# Substitutions in a minibinder against a metallo-beta-lactamase domain protein

The target is a metallo-beta-lactamase domain-containing protein from Actinomycetes, possibly represented here by a single domain. Its site is a largely hydrophobic face of strands, bordered by loops and short helices.

Target sequence: MSEVRHGQRFAFVMDTRLCEGVHALAEGCDMLVIESTFLDGDHQLAEDHGHLTAGQAGRVAKDAGVRHLVLTHFSQRYSDPDAFEREARAGGFEGELTVAHDLLRVPVPKRH

Starting binder, 71 residues in three helices: GPYQARILVAIFSRYMTRAEFERFLDEEERMMRGIAAEYAGADPESREYVASANRKMRVLAEMRAVLRRLN

Modelled complex:
């Protein structure tokens, strides 16, 4: 078991179809960084390619009790910038949510 | 890929010191190697776990390479 700072337990999940192992890895973590390549309407594509949808990622985060969910690895097929957040919320996650596109889109002064 | 790795490094770097991040990467790699060794069996489910572990190990290696270039 690696040394974990209080309040900074992390889970990193990629290349997964939704399964019990994903839930176990995320349980009890403070922050989950997870690939959510597809939106819920493309569930078949997600399953065929071994990726999660945004709604599934939100459900995992809610069930695991994480405080901060970070979504990444988005398919370029989607043009709606808010859809991933909206679907993760619809999946039940109510904590702090970061869509990784926001980290790269508009610089915010780091001195806050 | 390299784009993915840069994004992941940027994300984790906001929440970890470099030393913490290197330890996190070491532990993640250790876990993935353990999975690949444990599930070296022939059945399809075991092969899926090994394939997933190997793909994640490749991404971890790419992240480490990005970190090295930041020094």
């Amino acid at each position: 078991m690696s040394e974990v700072r209080h309040g900074q337990r992390f889970a990193f999940v990629m290349d997964t179809r939704l399964c019990e192992g994903v839930h176990a890895l995320a349980e009890g973590c403070d922050m989950l960084v997870i690939e959510s390549t597809f939106l819920d309407g493309d569930h078949q594509l997600a399953e065929d390619h071994g990726h999660l949808t945004a709604g599934q990622a939100g459900r995992v985060a809610k069930d695991a009790g994480v405080r901060h969910l970070v979504l990444t690895h988005f398919s370029q097929r989607y043009s709606d910038p808010d859809a991933f957040e909206r679907e993760a919320r619809a999946g039940g996650f109510e904590g702090e949510l970061t869509v990784a596109h926001d980290l790269l889109r508009v610089p915010v002064p780091k001195r806050h | 890929g390299p784009y993915q790795a840069r994004i992941l490094v940027a994300i984790f770097s906001r929440y970890m010191t470099r030393a913490e991040f290197e330890r996190f990467l070491d532990e993640e790699e250790r876990m993935m190697r353990g999975i690949a060794a444990e599930y070296a069996g022939a059945d399809p489910e075991s092969r899926e776990y090994v394939a997933s572990a190997n793909r994640k190990m490749r991404v971890l290696a790419e992240m480490r390479a990005v970190l090295r270039r930041l020094n």

All structures here are computed, and every verdict on binding reflects a predicted interface rather than a measurement. Each candidate is compared with the parent sequence, the best design up to that point.

## L to F at position 8, Y to W at position 15

In helix 1, binder L8 rests on target F12, and binder Y15 on target F10, M31 and H68. How do larger side chains fare?

The candidate ranks lower and cannot be placed reliably. Either ring may crowd the target's strands.

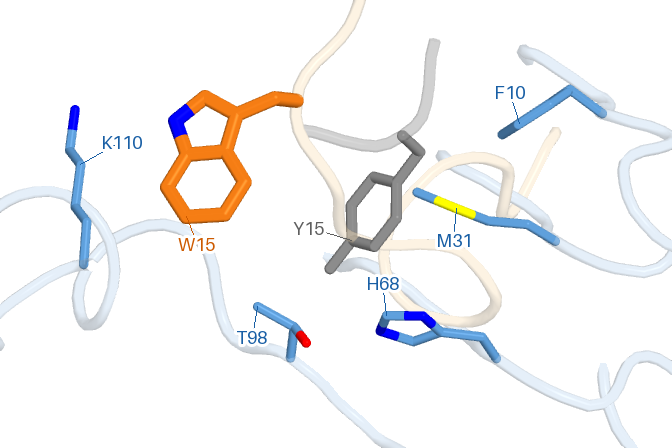
Y to W at position 15 on the parent's pose near target F10, M31 and H68, with the old side chain gray, the new orange and target residues blue. Throughout, dashed lines are the polar contacts of just the one model drawn; some don't hold up in repeat predictions, and the text doesn't count them.

## I to Y at position 7, R to A at position 55

Binder I7 contacts target L104, while binder R55, in helix 3, forms a salt bridge with target D15. What follows from changing both?

The calculation strongly disfavors the pair, and the binding position becomes uncertain. Tyrosine may be too bulky, and alanine cannot replace arginine's polar contacts.

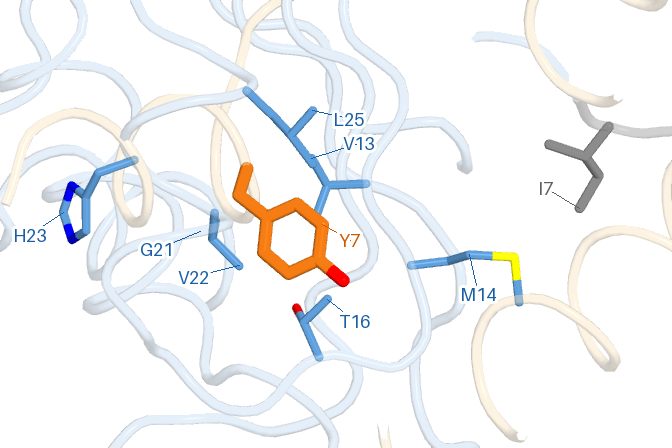
I to Y at position 7 on the parent's pose, with target M14, T16 and L25.

## E to N at position 28, R to N at position 55

Binder E28, in helix 2, grazes target F12, and binder R55 pairs with target D15. How do neutral amides compare?

They score below the parent sequence. Neither asparagine keeps a consistent contact, and the binder moves, its Q4 leaving target E35 and H73 for M14. Asparagine is probably too short to stand in for R55.

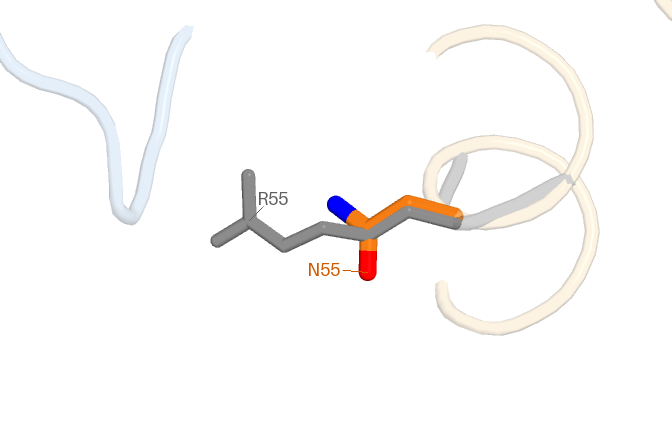
R to N at position 55, with the old binder laid onto the new pose and no target residue near enough to draw.

## R to E at position 55, K to I at position 56

Beside binder R55 and its bridge to target D15, binder K56 touches target F12 and M14 and hydrogen bonds to the former's backbone. What does replacing both positive charges do?

The candidate ranks far lower, without a dependable placement. Repulsion between binder E55 and target D15 is a plausible cause.

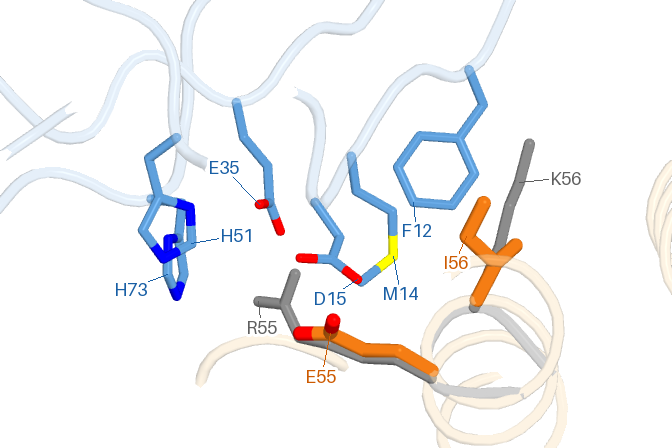
K to I at position 56 and R to E at position 55 on the parent's pose, with target F12, M14 and D15.

## I to Q at position 11, S to L at position 52

Binder I11 lies against target V70 and L103, and binder S52 hydrogen bonds to the backbone of target D15. How does this exchange of polar and hydrophobic character fare?

It scores far above the parent sequence and replaces it. Binder Q11 keeps target V70, while L52 nestles among target T16, G21, V22 and L25. The binder repositions, its M32 reaching target L25 and its R55 losing the salt bridge. Burying leucine in a mostly nonpolar patch probably helps, though neither substitution is tested alone.

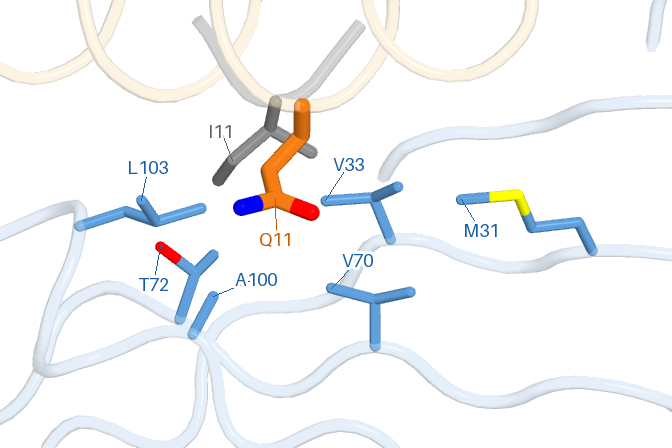
I to Q at position 11, with target V70, A100 and L103.

## I to Q at position 7, V to T at position 59

Binder I7 now only skims target T72 and L104, and binder V59 leans on target F12. What happens when both become polar?

The calculation favors this candidate, making it the parent sequence. Binder Q7 lightly brushes target T72, H73, D102 and L103, and T59 retains target F12. Glutamine may suit this partly polar edge, but the contacts do not clearly explain the gain.

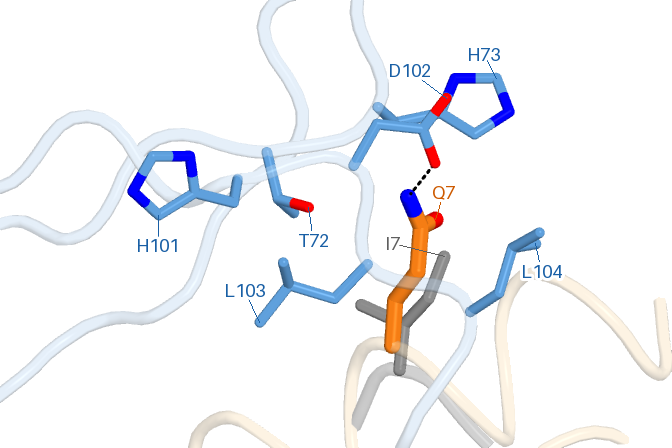
I to Q at position 7, with target T72, H73, D102 and L103.

## R to D at position 6, Y to I at position 15, R to K at position 18, E to Q at position 28

Binder Y15 covers target F10, M31 and H68, and its backbone hydrogen bonds to target R5. Binder R6 and R18 graze target V106 and P109 respectively, and binder E28 hydrogen bonds to target S2. Where does this combination rank?

It ranks far lower, and no convincing complex emerges. Losing tyrosine's broad ring is one suspect among several.

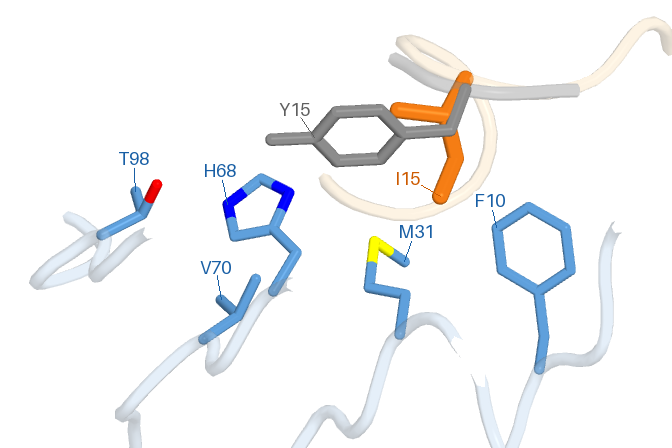
Y to I at position 15 on the parent's pose, with target F10, M31 and H68.

## Q to I at position 11, E to D at position 27, Y to R at position 49, K to S at position 56

Binder Q11 meets target V70 and A100, and binder E27 skims target S2. Binder Y49 covers target G21, A24 and L25, and binder K56 rests on and hydrogen bonds to target F12. What is the net effect?

The candidate scores above the parent sequence, and all four substitutions carry forward. Binder I11 contacts target V33, T72 and A100, S56 stays against target F12, and R14 settles onto target L103. Binder D27 and R49 make little contact. Restoring a hydrophobic side chain at position 11 may outweigh the lost interactions.

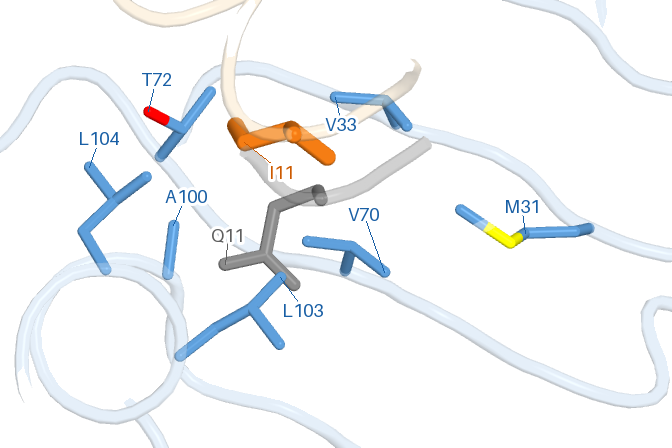
Q to I at position 11, with target V33, T72 and A100.

## F to L at position 24, E to K at position 48

Binder F24 sits against target F10 and F12, while binder E48 touches target C19 and forms a salt bridge with R17. How are a smaller side chain and a reversed charge received?

They are strongly disfavored, leaving the placement unresolved. Leucine may cover the aromatic pair poorly, and the charge reversal cannot be judged separately here.

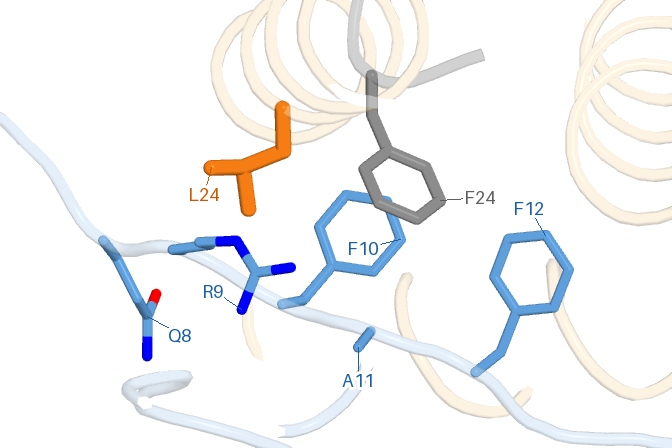
F to L at position 24, with target F10 and F12.

## I to R at position 11, E to Y at position 48, S to D at position 56, L to A at position 60

Binder I11 contacts target V33, T72 and A100, binder E48 pairs with target R17, and binder S56 and L60 flank target F12. How does this set compare?

It scores far below the parent sequence, with no trustworthy arrangement. Charges at positions 11 and 56 would face largely nonpolar surface, a likely penalty.

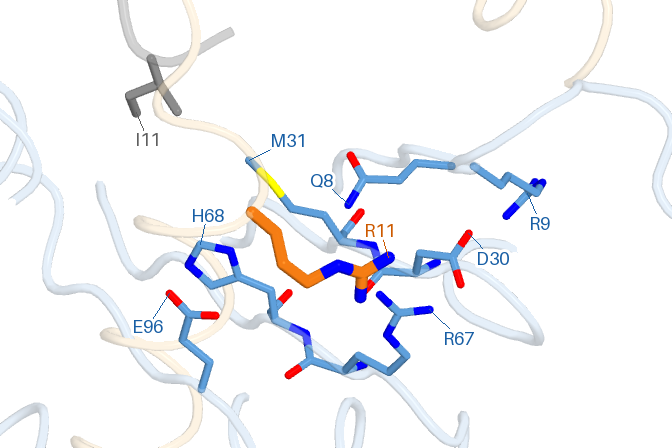
I to R at position 11 on the parent's pose, with target M31, R67 and H68.

## R to I at position 14, L to M at position 52

Binder R14 lies along target L103 and hydrogen bonds to the backbone of L103 and V106. Binder L52 fills the patch around target V22. What do these substitutions bring?

The candidate ranks far lower and lacks a reliable placement. Isoleucine cannot make arginine's hydrogen bonds, and methionine may fit less snugly than leucine.

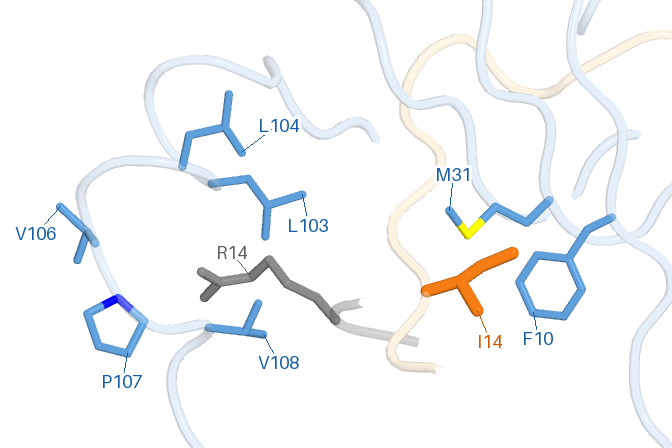
R to I at position 14 on the parent's pose, with target L103, L104 and V106.

## E to D at position 28, E to R at position 48

Binder E28 brushes target F10 and F12, and binder E48 pairs with target R17. What comes of replacing both glutamates?

The calculation strongly disfavors it. Binder D28 still grazes target F12, but R48 finds no lasting partner. The binder moves, its Q4 losing target H73 and its R14 no longer resting on target L103. Which substitution drives this is unclear.

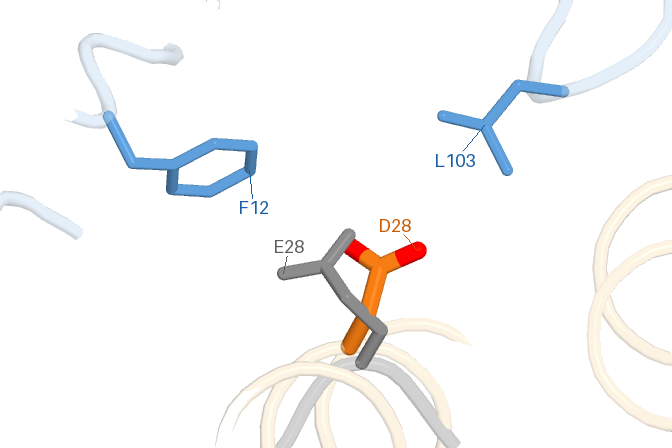
E to D at position 28, with the old binder laid onto the new pose and target F12 and L103 drawn.

## M to R at position 31, E to K at position 48

Binder M31, in helix 2, skims target L25, and binder E48 bridges to target R17. How do two positive side chains fare?

The candidate ranks about level, so the parent sequence stays. Binder R31 touches target M1 and hydrogen bonds to the backbone of target L25, and binder E20 pairs with target R5. Binder K48 makes no stable contact. Its position's salt bridge thus seems dispensable or compensated, which points toward F24 in the earlier candidate carrying K48.

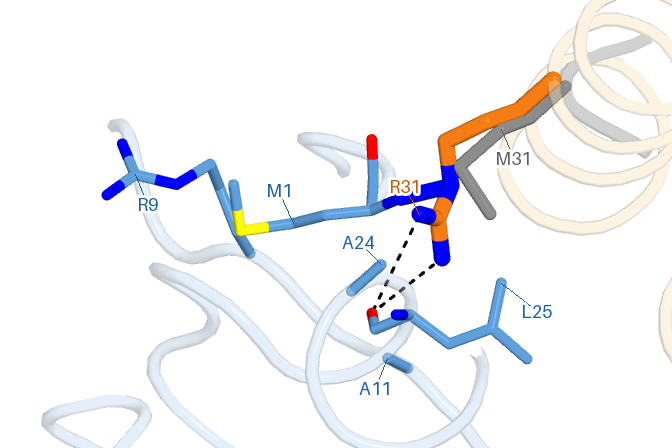
M to R at position 31, with target M1 and L25.

## M to F at position 31, L to Y at position 60

Binder M31 lies just within reach of target L25, and binder L60 contacts target F12. What is the effect of aromatic rings here?

They score far below the parent sequence, and the complex is poorly defined. Crowding near target F12 is one possible reason.

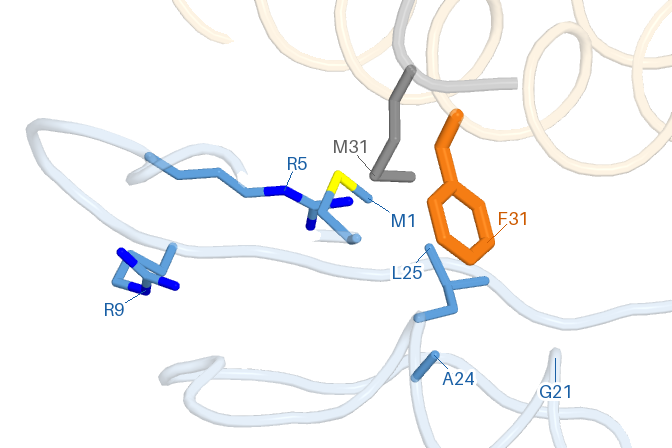
M to F at position 31, with target A24 and L25.

## Q to F at position 7, R to K at position 55

In the current parent sequence, binder Q7 touches target L104, and binder R55 hydrogen bonds to target T16 and the backbone of D15. How do these substitutions compare?

The candidate ranks lower. Binder F7 spreads over target T72, A100 and L104, but binder I11 loses target A100 and binder Q4 loses target H73. Binder K55 keeps the bond to target D15 but not T16. The ring may gain contacts at its neighbors' expense.

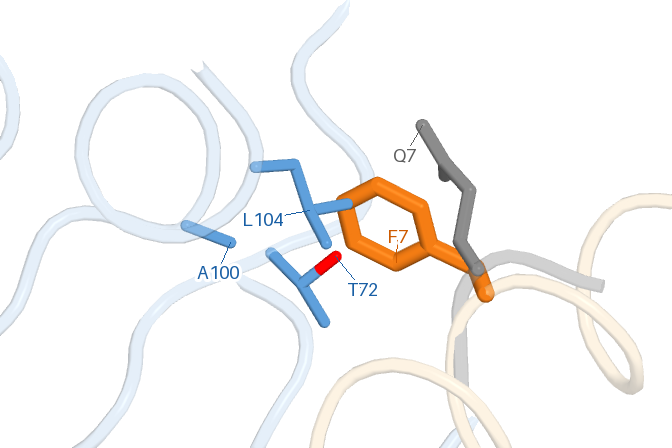
Q to F at position 7, with target T72, A100 and L104.

## L to I at position 8, F to M at position 12, L to Y at position 52, M to I at position 63

Binder L8 meets target M14, and binder F12 covers target F10, F12 and V33. Binder L52 sits by target V22, and binder M63 by target F12. What does reshaping these contacts do?

The calculation strongly disfavors the result and cannot place it securely. Losing a central ring or overfilling the patch at position 52 could be responsible.

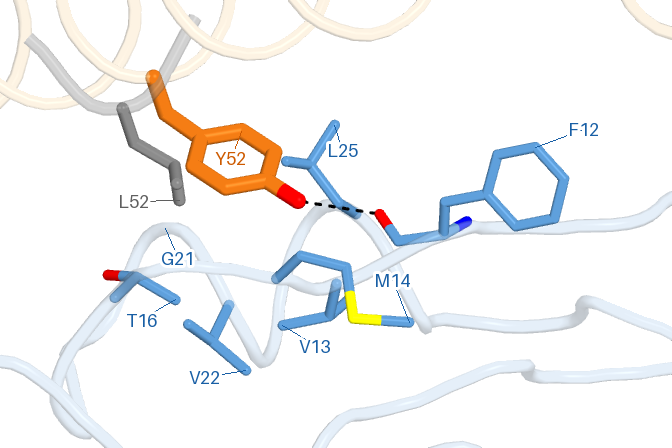
L to Y at position 52, with target T16, G21, V22 and L25.

## L to V at position 8, I to Y at position 11

Binder L8 touches target M14, and binder I11 target V33, T72 and A100. How does shrinking one and enlarging the other turn out?

The candidate scores far below the parent sequence, with an uncertain binding position. Tyrosine, like arginine, may be too large where isoleucine and glutamine fit.

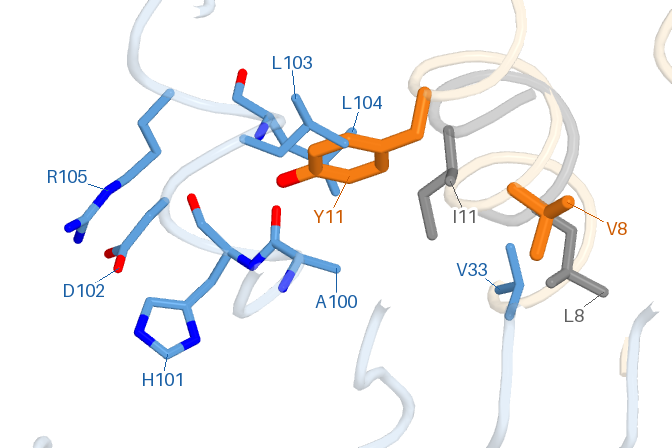
I to Y at position 11 and L to V at position 8 on the parent's pose, with target V33, A100 and L103.

## G to N at position 1, A to I at position 10, R to L at position 14, M to V at position 16

Binder G1 and A10 graze target D15 and L104 respectively. Binder R14 bonds to the backbone of target L103 and V106, and binder M16, in a loop, rests on target F10. Where does this candidate land?

It ranks far lower, with no credible placement. As with isoleucine, leucine at position 14 forfeits hydrogen bonds, which may contribute.

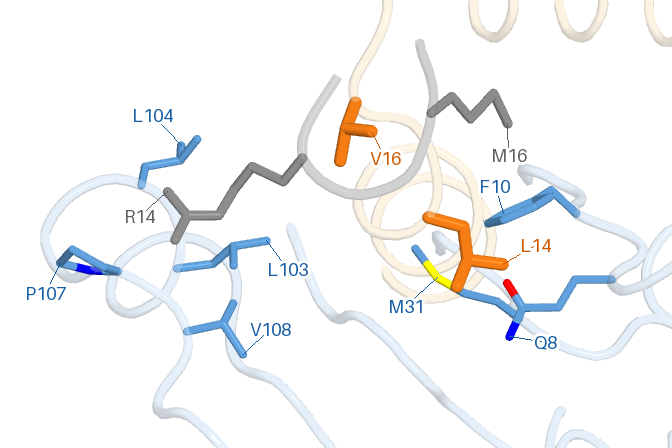
R to L at position 14 and M to V at position 16 on the parent's pose, with target F10, L103 and L104.

## The final design

The best design carries Q7, D27, R49, L52, S56 and T59, with position 11 back to isoleucine. It ranks far higher than the start, and its interface is predicted with confidence.

Final sequence: GPYQARQLVAIFSRYMTRAEFERFLDDEERMMRGIAAEYAGADPESRERVALANRSMRTLAEMRAVLRRLN

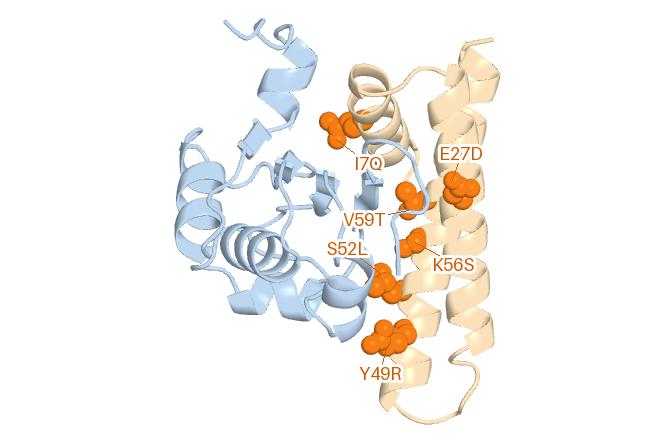
The final complex, with the target pale blue, the binder pale orange and side chains that differ from the start as orange spheres.

## What the predictions favor

Because substitutions arrive in groups, preferences at single positions are inferences. The predictions favor a hydrophobic center, with binder F12, Y15 and F24 gathered around target F10, F12 and M31. Binder positions 56, 59, 60 and 63 surround target F12 with uncharged, nonaromatic side chains. Medium-sized aliphatic residues suit the neighboring patches: binder L8 by target M14, I11 by target V33 and A100, and L52 by target V22 and L25.

At the edges, the favored designs have glutamine at binder position 7 and arginines at 14 and 55, which hydrogen bond to the target's backbone. The salt bridge from binder E48 appears less essential.

The calculation disfavors candidates that add bulky rings at binder positions 7, 8, 11, 52 or 60, bring new charges against the nonpolar center, or give up the central aromatics or either of those arginines.